Engineer: The target is the Transposase IS111A/IS1328/IS1533 N-terminal domain-containing protein from Enterococcus: MTFIFAFDVSKGKSYKVLYHNQQCLTEGKVCHNQEEFRQLLEEITVLPETPEIIFEATGVSSRPLEKFCQNNRLAYCLLNFLERDILALSYHLKLNKRREQNQPLHYLYKRAVLL

The starting nanobody, numbered sequentially along its chain, is: QVQLQESGGGLVMTGGSLRLSCAVSGRTSSINTMAWFRQAPGKEREFVSGMWVSVDLPYSADSVKDRFTISRDKTKNTVYLQMNSLKPEDTAVYYCAANVNKDGSTGIGRKYFDYWGQGTQVTVSS

A model of the two together, with the target as the first chain:
Amino acid sequence: MTFIFAFDVSKGKSYKVLYHNQQCLTEGKVCHNQEEFRQLLEEITVLPETPEIIFEATGVSSRPLEKFCQNNRLAYCLLNFLERDILALSYHLKLNKRREQNQPLHYLYKRAVLL
Amino acid sequence: QVQLQESGGGLVMTGGSLRLSCAVSGRTSSINTMAWFRQAPGKEREFVSGMWVSVDLPYSADSVKDRFTISRDKTKNTVYLQMNSLKPEDTAVYYCAANVNKDGSTGIGRKYFDYWGQGTQVTVSS
């Protein structure tokens, strides 16, 4: 459980961040379409270990990513709206900053895994 | 502004081994990942093996992960691909590629690699 793929879901797209041992390895946008999901699946399958996948439950906006995970038998953890707000207040800025600090990522990682 | 030059390709018998090298120059501090891709005649370019250079962490396609090993020599700015137990289906042009962080968006998919070498031919005969 050393790889975490976190997604910040928006309408029609997500911002993805891949973590390993609390270090951001890659990040970027993924549009919610067939070709980009195919590429995302390829990125997941080449990892040394199957990642934990986490994102917020935003209803309509998160359904395409949830369907992607279900269709490919990928385990995922949904954060509810309240949990997302609490973590985003302390963590969201650092999720978009690659080289600042590593401590807040540890808390988000542990909470996401437990959910 | 990254330059990549492959070497070490050639003809080898089935079951043999070969080590490819990729000399890296230019603004190497901006590199996020290094990877090897290959392209056989009439086929699309496919991922082989890569690594995140900041932590020397490898990742590989399932078809080669038990036979190919990527590594790096920091002092020589060189990335290697050790290929063991070679098969005829490994015959291809092998390309070294680099993903650099130019706009905060990085990844390991093919679309993230903007810098490519010229390629080196590997031919595995039966």
């Amino acid at each position: 459980m050393t790889f975490i793929f976190a997604f910040d879901v928006s309408k029609g797209k997500s911002y993805k961040v891949l973590y390993h041992n609390q270090q951001c390895l890659t990040e970027g946008k993924v549009c919610h379409n067939q070709e980009e999901f195919r590429q995302l699946l390829e990125e997941i399958t080449v990892l040394p270990e199957t990642p934990e996948i986490i994102f917020e439950a935003t209803g309509v906006s998160s359904r395409p990513l949830e369907k992607f995970c279900q269709n490919n038998r990928l385990a995922y953890c949904l954060l509810n709206f309240l949990e997302r707000d609490i973590l985003a207040l302390s963590y969201h800025l650092k999720l978009n900053k690659r080289r600042e600090q590593n401590q807040p990522l540890h808390y988000l990682y542990k909470r996401a895994v437990l959910l | 502004q990254v330059q990549l030059q492959e070497s070490g390709g050639g003809l080898v018998m089935t079951g043999g081994s070969l080590r490819l090298s990729c000399a890296v120059s230019g603004r190497t501090s901006s590199i996020n990942t290094m990877a090897w891709f290959r392209q056989a005649p009439g086929k699309e370019r496919e991922f082989v093996s890569g690594m995140w250079v900041s932590v020397d962490l490898p990742y590989s396609a399932d078809s080669v992960k038990d036979r190919f090993t990527i590594s790096r020599d920091k002092t020589k700015n060189t990335v290697y691909l050790q290929m063991n137990s070679l098969k005829p289906e490994d015959t291809a042009v092998y390309y070294c590629a680099a993903n650099v962080n130019k706009d905060g968006s990085t990844g390991i998919g093919r679309k993230y690699f903007d810098y490519w070498g010229q390629g080196t031919q590997v031919t595995v005969s039966s």

Analyst: All structures and binding outcomes here are computed predictions, not measurements.

Engineer: The first trial swaps Asn101 to Trp and Thr106 to Asn in the binder's CDR3. What happens?

Analyst: The pair ranks lower, so the start remains the baseline. Trp101 rests against the target's Glu27, where Asn101 has no stable contact, and Asn106 keeps threonine's hydrogen bonds to the Glu27 backbone. These contacts don't explain the drop.

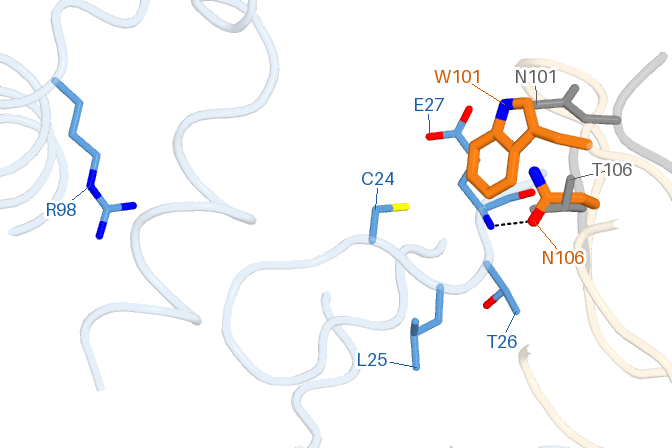
Asn101 to Trp and Thr106 to Asn, with old side chains gray, new ones orange, and target residues, including Thr26 and Glu27, blue. In every panel, a dashed line is a polar contact in that particular model; only those that persist from model to model count as bonds in the text.

Engineer: What about Leu57 to Phe with Tyr59 to Arg, in CDR2?

Analyst: Predicted affinity is far lower. In the baseline, Leu57 lies against the target's Phe3 and His20, and Tyr59 against its Val46. The variant has no reliable placement. Extra bulk and a new charge may both suit this largely nonpolar surface poorly.

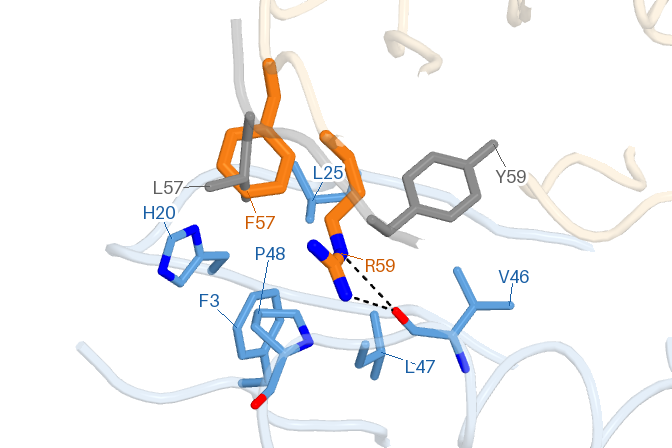
Leu57 to Phe and Tyr59 to Arg near target Phe3, His20 and Val46.

Engineer: And Gly107 to Thr, in CDR3?

Analyst: It is predicted to bind better and becomes the baseline. Glycine only grazes Thr26 on a target strand, while threonine packs against it, plausibly filling spare room. The binder also shifts. Its Thr106 trades hydrogen bonds with the target's Glu27 backbone for one with Glu43, and its framework Lys65 gains bonds to the target backbone at Thr45 and Leu47. The benefit may therefore extend beyond the new side chain.

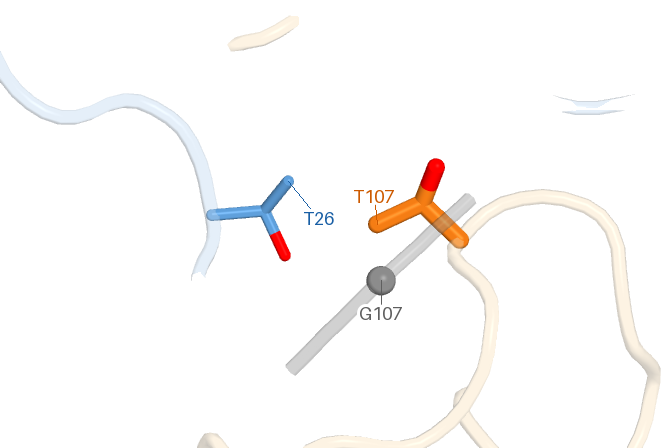
Gly107 to Thr beside target Thr26.

Engineer: How do Trp52 to Phe and Leu57 to Ile fare in CDR2?

Analyst: They rank about level with the baseline, which stays. Phe52 keeps tryptophan's contacts with the target's Leu18, Leu25 and Leu47, but has no ring NH to hydrogen-bond to the Leu25 backbone. Ile57 still meets the target's Phe3 and His20 and also reaches Pro48.

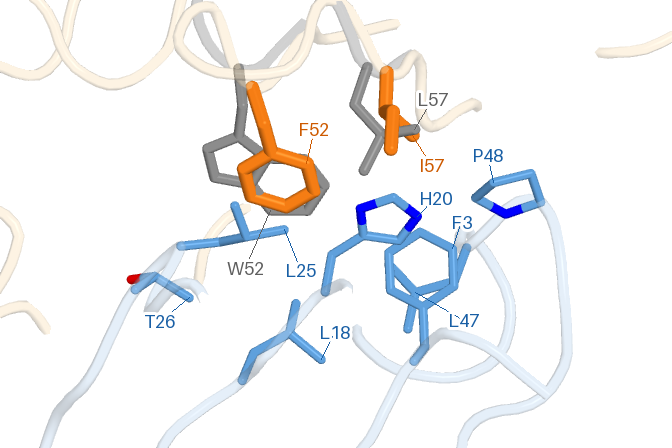
Trp52 to Phe and Leu57 to Ile among target Phe3, Leu18, His20, Leu25 and Pro48.

Engineer: What does Trp52 to Phe do alone?

Analyst: It scores below the baseline. The ring still touches the target's Leu18 and Leu25, but exchanges Leu47 for Thr26 and loses the backbone hydrogen bond. Tryptophan's breadth and its donor probably both matter, and Ile57 may be offsetting their loss in the previous trial.

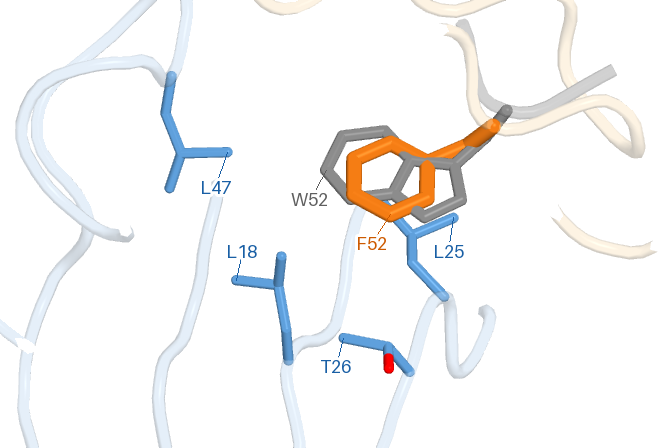
Trp52 to Phe with target Leu18, Leu25, Thr26 and Leu47.

Engineer: And Trp52 to Ser with Leu57 to Val?

Analyst: That design is predicted to bind far worse, with no dependable bound structure. Both side chains shrink, so they probably cannot cover the target's leucine cluster and neighboring Phe3 as Trp52 and Leu57 do.

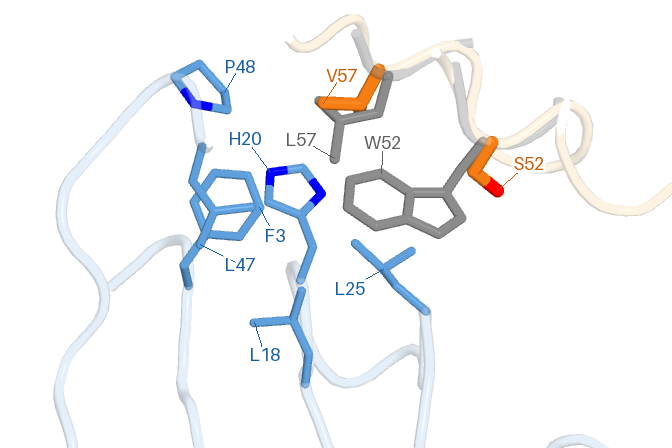
Trp52 to Ser and Leu57 to Val, overlaid on the baseline's pose, near target Phe3, Leu18, His20 and Leu25.

Engineer: Back in CDR3, what about Ser105 to Gly?

Analyst: It ranks lower. Ser105 has no lasting contact, and Gly105 only brushes the target's Lys16, Glu27 and Glu43. The binder's Lys102 gains hydrogen bonds, but its Lys65 loses the one to target Leu47, and its Thr106 the one to target Glu43. Glycine's flexibility may let the loop settle less favorably.

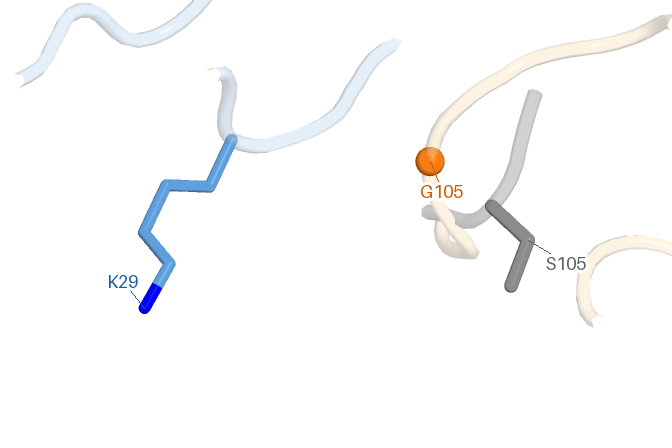
Ser105 to Gly near target Lys29.

Engineer: What comes of Leu57 to Ile with Tyr59 to Arg?

Analyst: The pair scores far below the baseline and cannot be placed on the target with confidence. Since Ile57 is tolerated alongside Phe52, suspicion falls on Arg59, which replaces the aromatic ring against the target's Val46 with a flexible, charged chain. That swap isn't isolated, though.

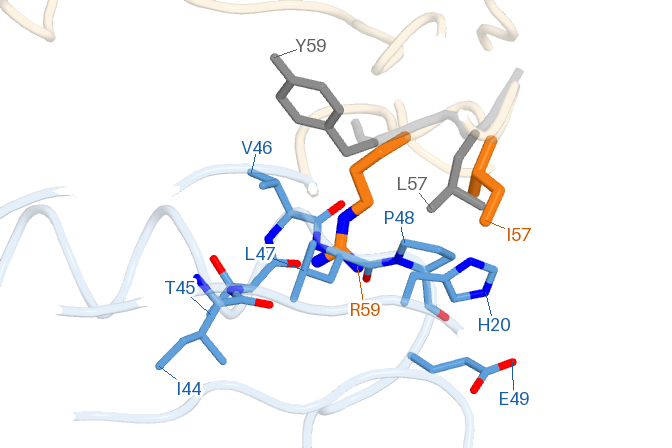
Leu57 to Ile and Tyr59 to Arg, overlaid on the baseline's pose, near target His20, Val46 and Pro48.

Engineer: And Leu57 to Phe by itself?

Analyst: Predicted affinity is much lower. Phe57 keeps leucine's contact with the target's Phe3 but leaves His20 for Pro48, and the binder's Thr106 loses its hydrogen bond to target Glu43. A rigid ring seems to fit here less well than a branched aliphatic chain.

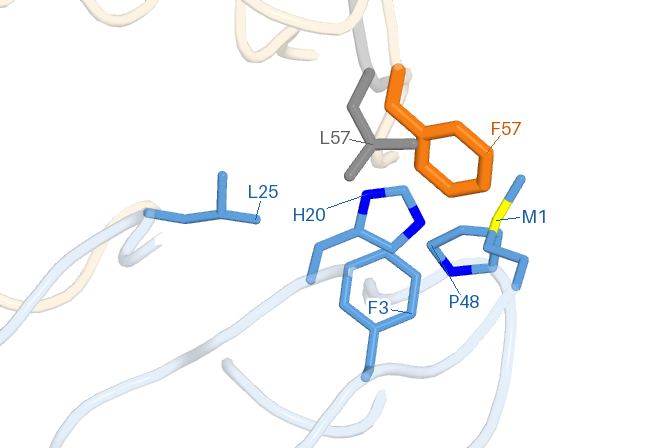
Leu57 to Phe beside target Phe3, His20 and Pro48.

Engineer: How about Gly104 to Asp and Ile108 to Phe, in CDR3?

Analyst: Together they rank far lower. Asp104 presses on the target's Gly28, which glycine only skims. Phe108 adds the target's Gln39 and Glu43 to isoleucine's contacts with Glu42 and Val46, while the binder's Thr106 loses its bond to Glu43. A bulky ring against the helix or an acid near the target's Glu27 could be responsible, but the effects can't be separated.

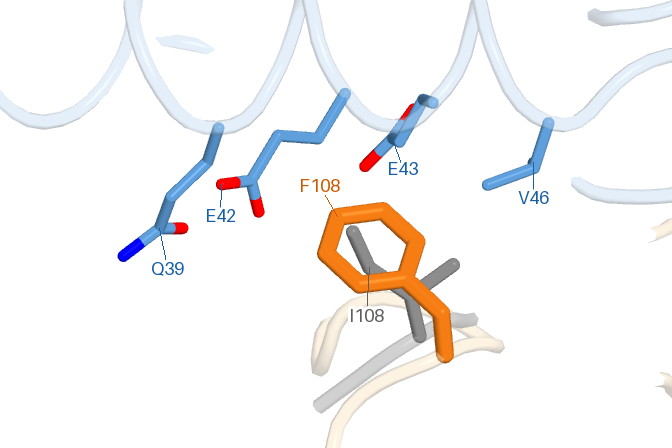
Ile108 to Phe against target Gln39, Glu42, Glu43 and Val46.

Engineer: What about Trp52 to Leu with Ser54 to Gly, in CDR2?

Analyst: This variant is predicted to bind much worse, and no trustworthy pose emerges. In the baseline, Trp52 hydrogen-bonds to the target's Leu25 backbone and Ser54 to its Gln23. Neither replacement has a side chain able to do that, and leucine probably covers less of the nonpolar patch.

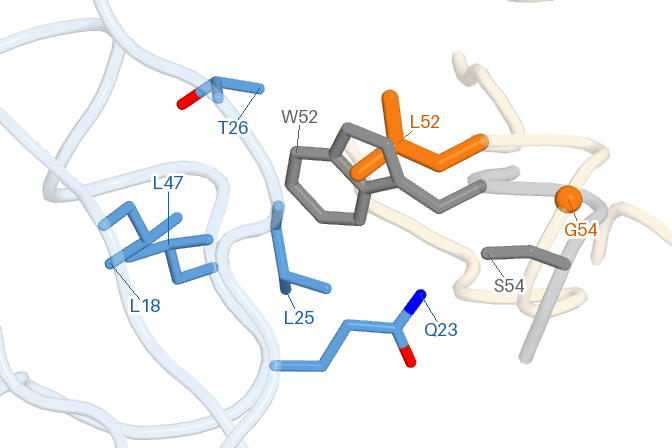
Trp52 to Leu and Ser54 to Gly near target Leu18, Gln23, Leu25 and Leu47.

Engineer: And Leu57 to Ile in CDR2 with Thr106 to Ser in CDR3?

Analyst: The pair scores above the baseline, and both swaps are carried forward. Ile57 sits against the target's Phe3 and His20 as leucine does, and Ser106 keeps threonine's packing and hydrogen bond with target Glu43. The unchanged contacts don't explain the gain, and neither swap can take sole credit.

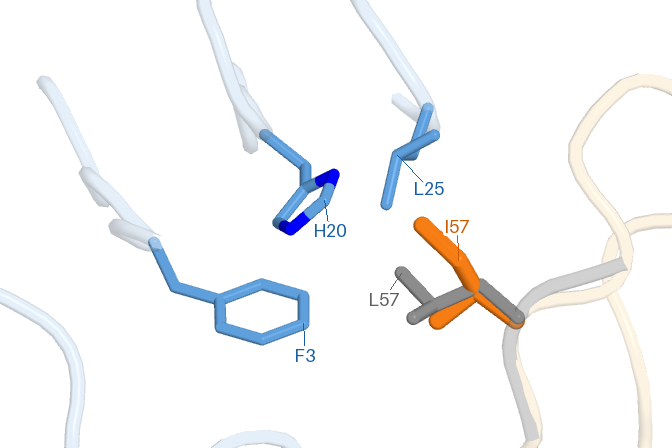
Leu57 to Ile beside target Phe3, His20 and Leu25.

Engineer: From there, what do Trp52 to Phe and, in CDR3, Asp103 to Glu do?

Analyst: Predicted affinity is about the same, so the baseline holds. Phe52 gives up the target's Leu47 and the bond to its Leu25 backbone, while the longer Glu103 reaches target Glu27, where aspartate has no steady partner. The binder's Ser106 lets go of target Glu43, but its Asn32 and Ser54 gain hydrogen bonds, which may compensate.

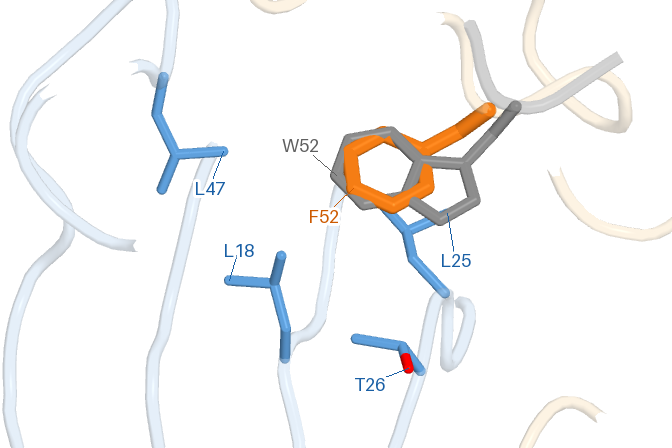
Trp52 to Phe among target Leu18, Leu25, Thr26 and Leu47.

Engineer: How does Ser106 to Leu fare?

Analyst: It ranks far lower. Serine nestles against the target's Glu43 and hydrogen-bonds to it, whereas leucine makes only glancing contact with that residue and Thr26. A larger, nonpolar side chain is probably a poor partner for the carboxylate.

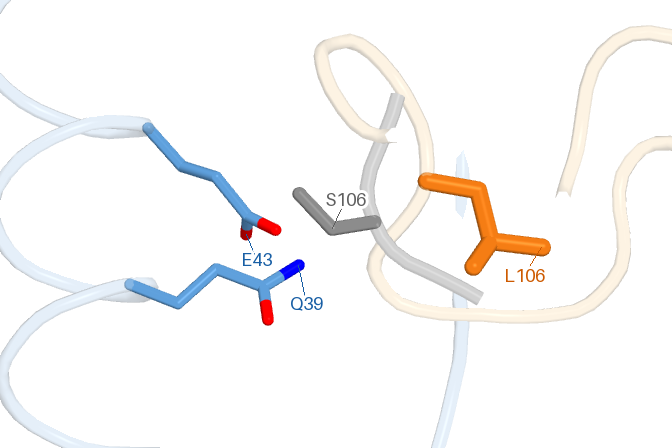
Ser106 to Leu near target Gln39 and Glu43.

Engineer: And Tyr59 to Trp, in CDR2?

Analyst: It scores far below the baseline. Either ring lies on the target's Val46. The binder's Lys65 loses its bond to the target's Leu47 backbone, while its Asn32 and Lys102 gain bonds elsewhere. The larger ring may nudge the interface, but the contacts don't account for so large a fall.

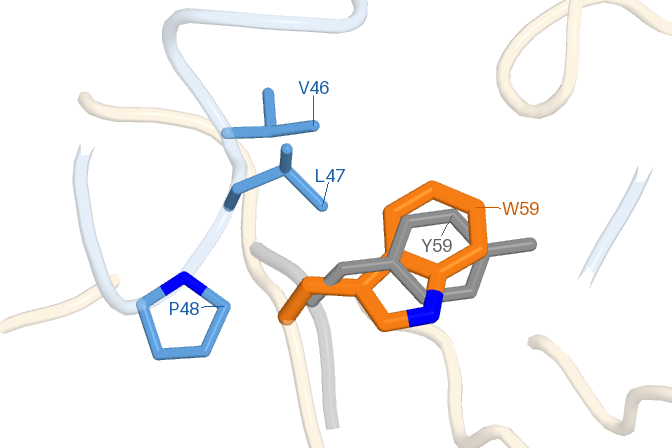
Tyr59 to Trp beside target Val46, Leu47 and Pro48.

Engineer: Which design is best overall?

Analyst: The one carrying Gly107 to Thr, Leu57 to Ile and Thr106 to Ser. It has a confidently modelled interface and is predicted to bind better than the start: QVQLQESGGGLVMTGGSLRLSCAVSGRTSSINTMAWFRQAPGKEREFVSGMWVSVDIPYSADSVKDRFTISRDKTKNTVYLQMNSLKPEDTAVYYCAANVNKDGSSTIGRKYFDYWGQGTQVTVSS

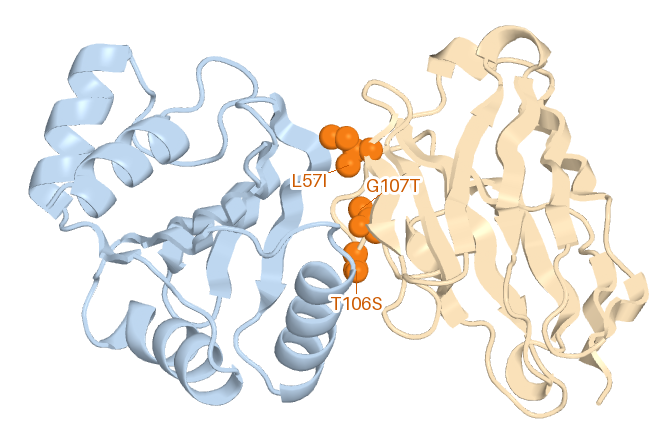
The whole final complex, with the target pale blue, the binder pale orange, and side chains that differ from the start as orange spheres.

Engineer: What does this target want from a binder?

Analyst: The predictions favor closely fitted hydrophobic side chains in CDR2. Trp52 covers the target's Leu18, Leu25 and Leu47 and bonds to its backbone. Position 57 suits isoleucine or leucine against the target's Phe3 and His20, and position 59 suits tyrosine against its Val46. The framework holds that same stretch, with Phe47 packing on Val46, and Ser60 and Lys65 bonding to the target backbone.

In CDR3, they favor a small hydroxyl side chain at 106 for the target's Glu43, threonine at 107 against its Thr26, and isoleucine at 108 along its helix.

They argue against shrinking Trp52, putting Phe at 57 or Trp at 59, and using Gly at 105 or Leu at 106. Arg59, Asp104 and Phe108 also look risky, though they appear only in paired swaps. Added contacts alone don't ensure higher predicted affinity.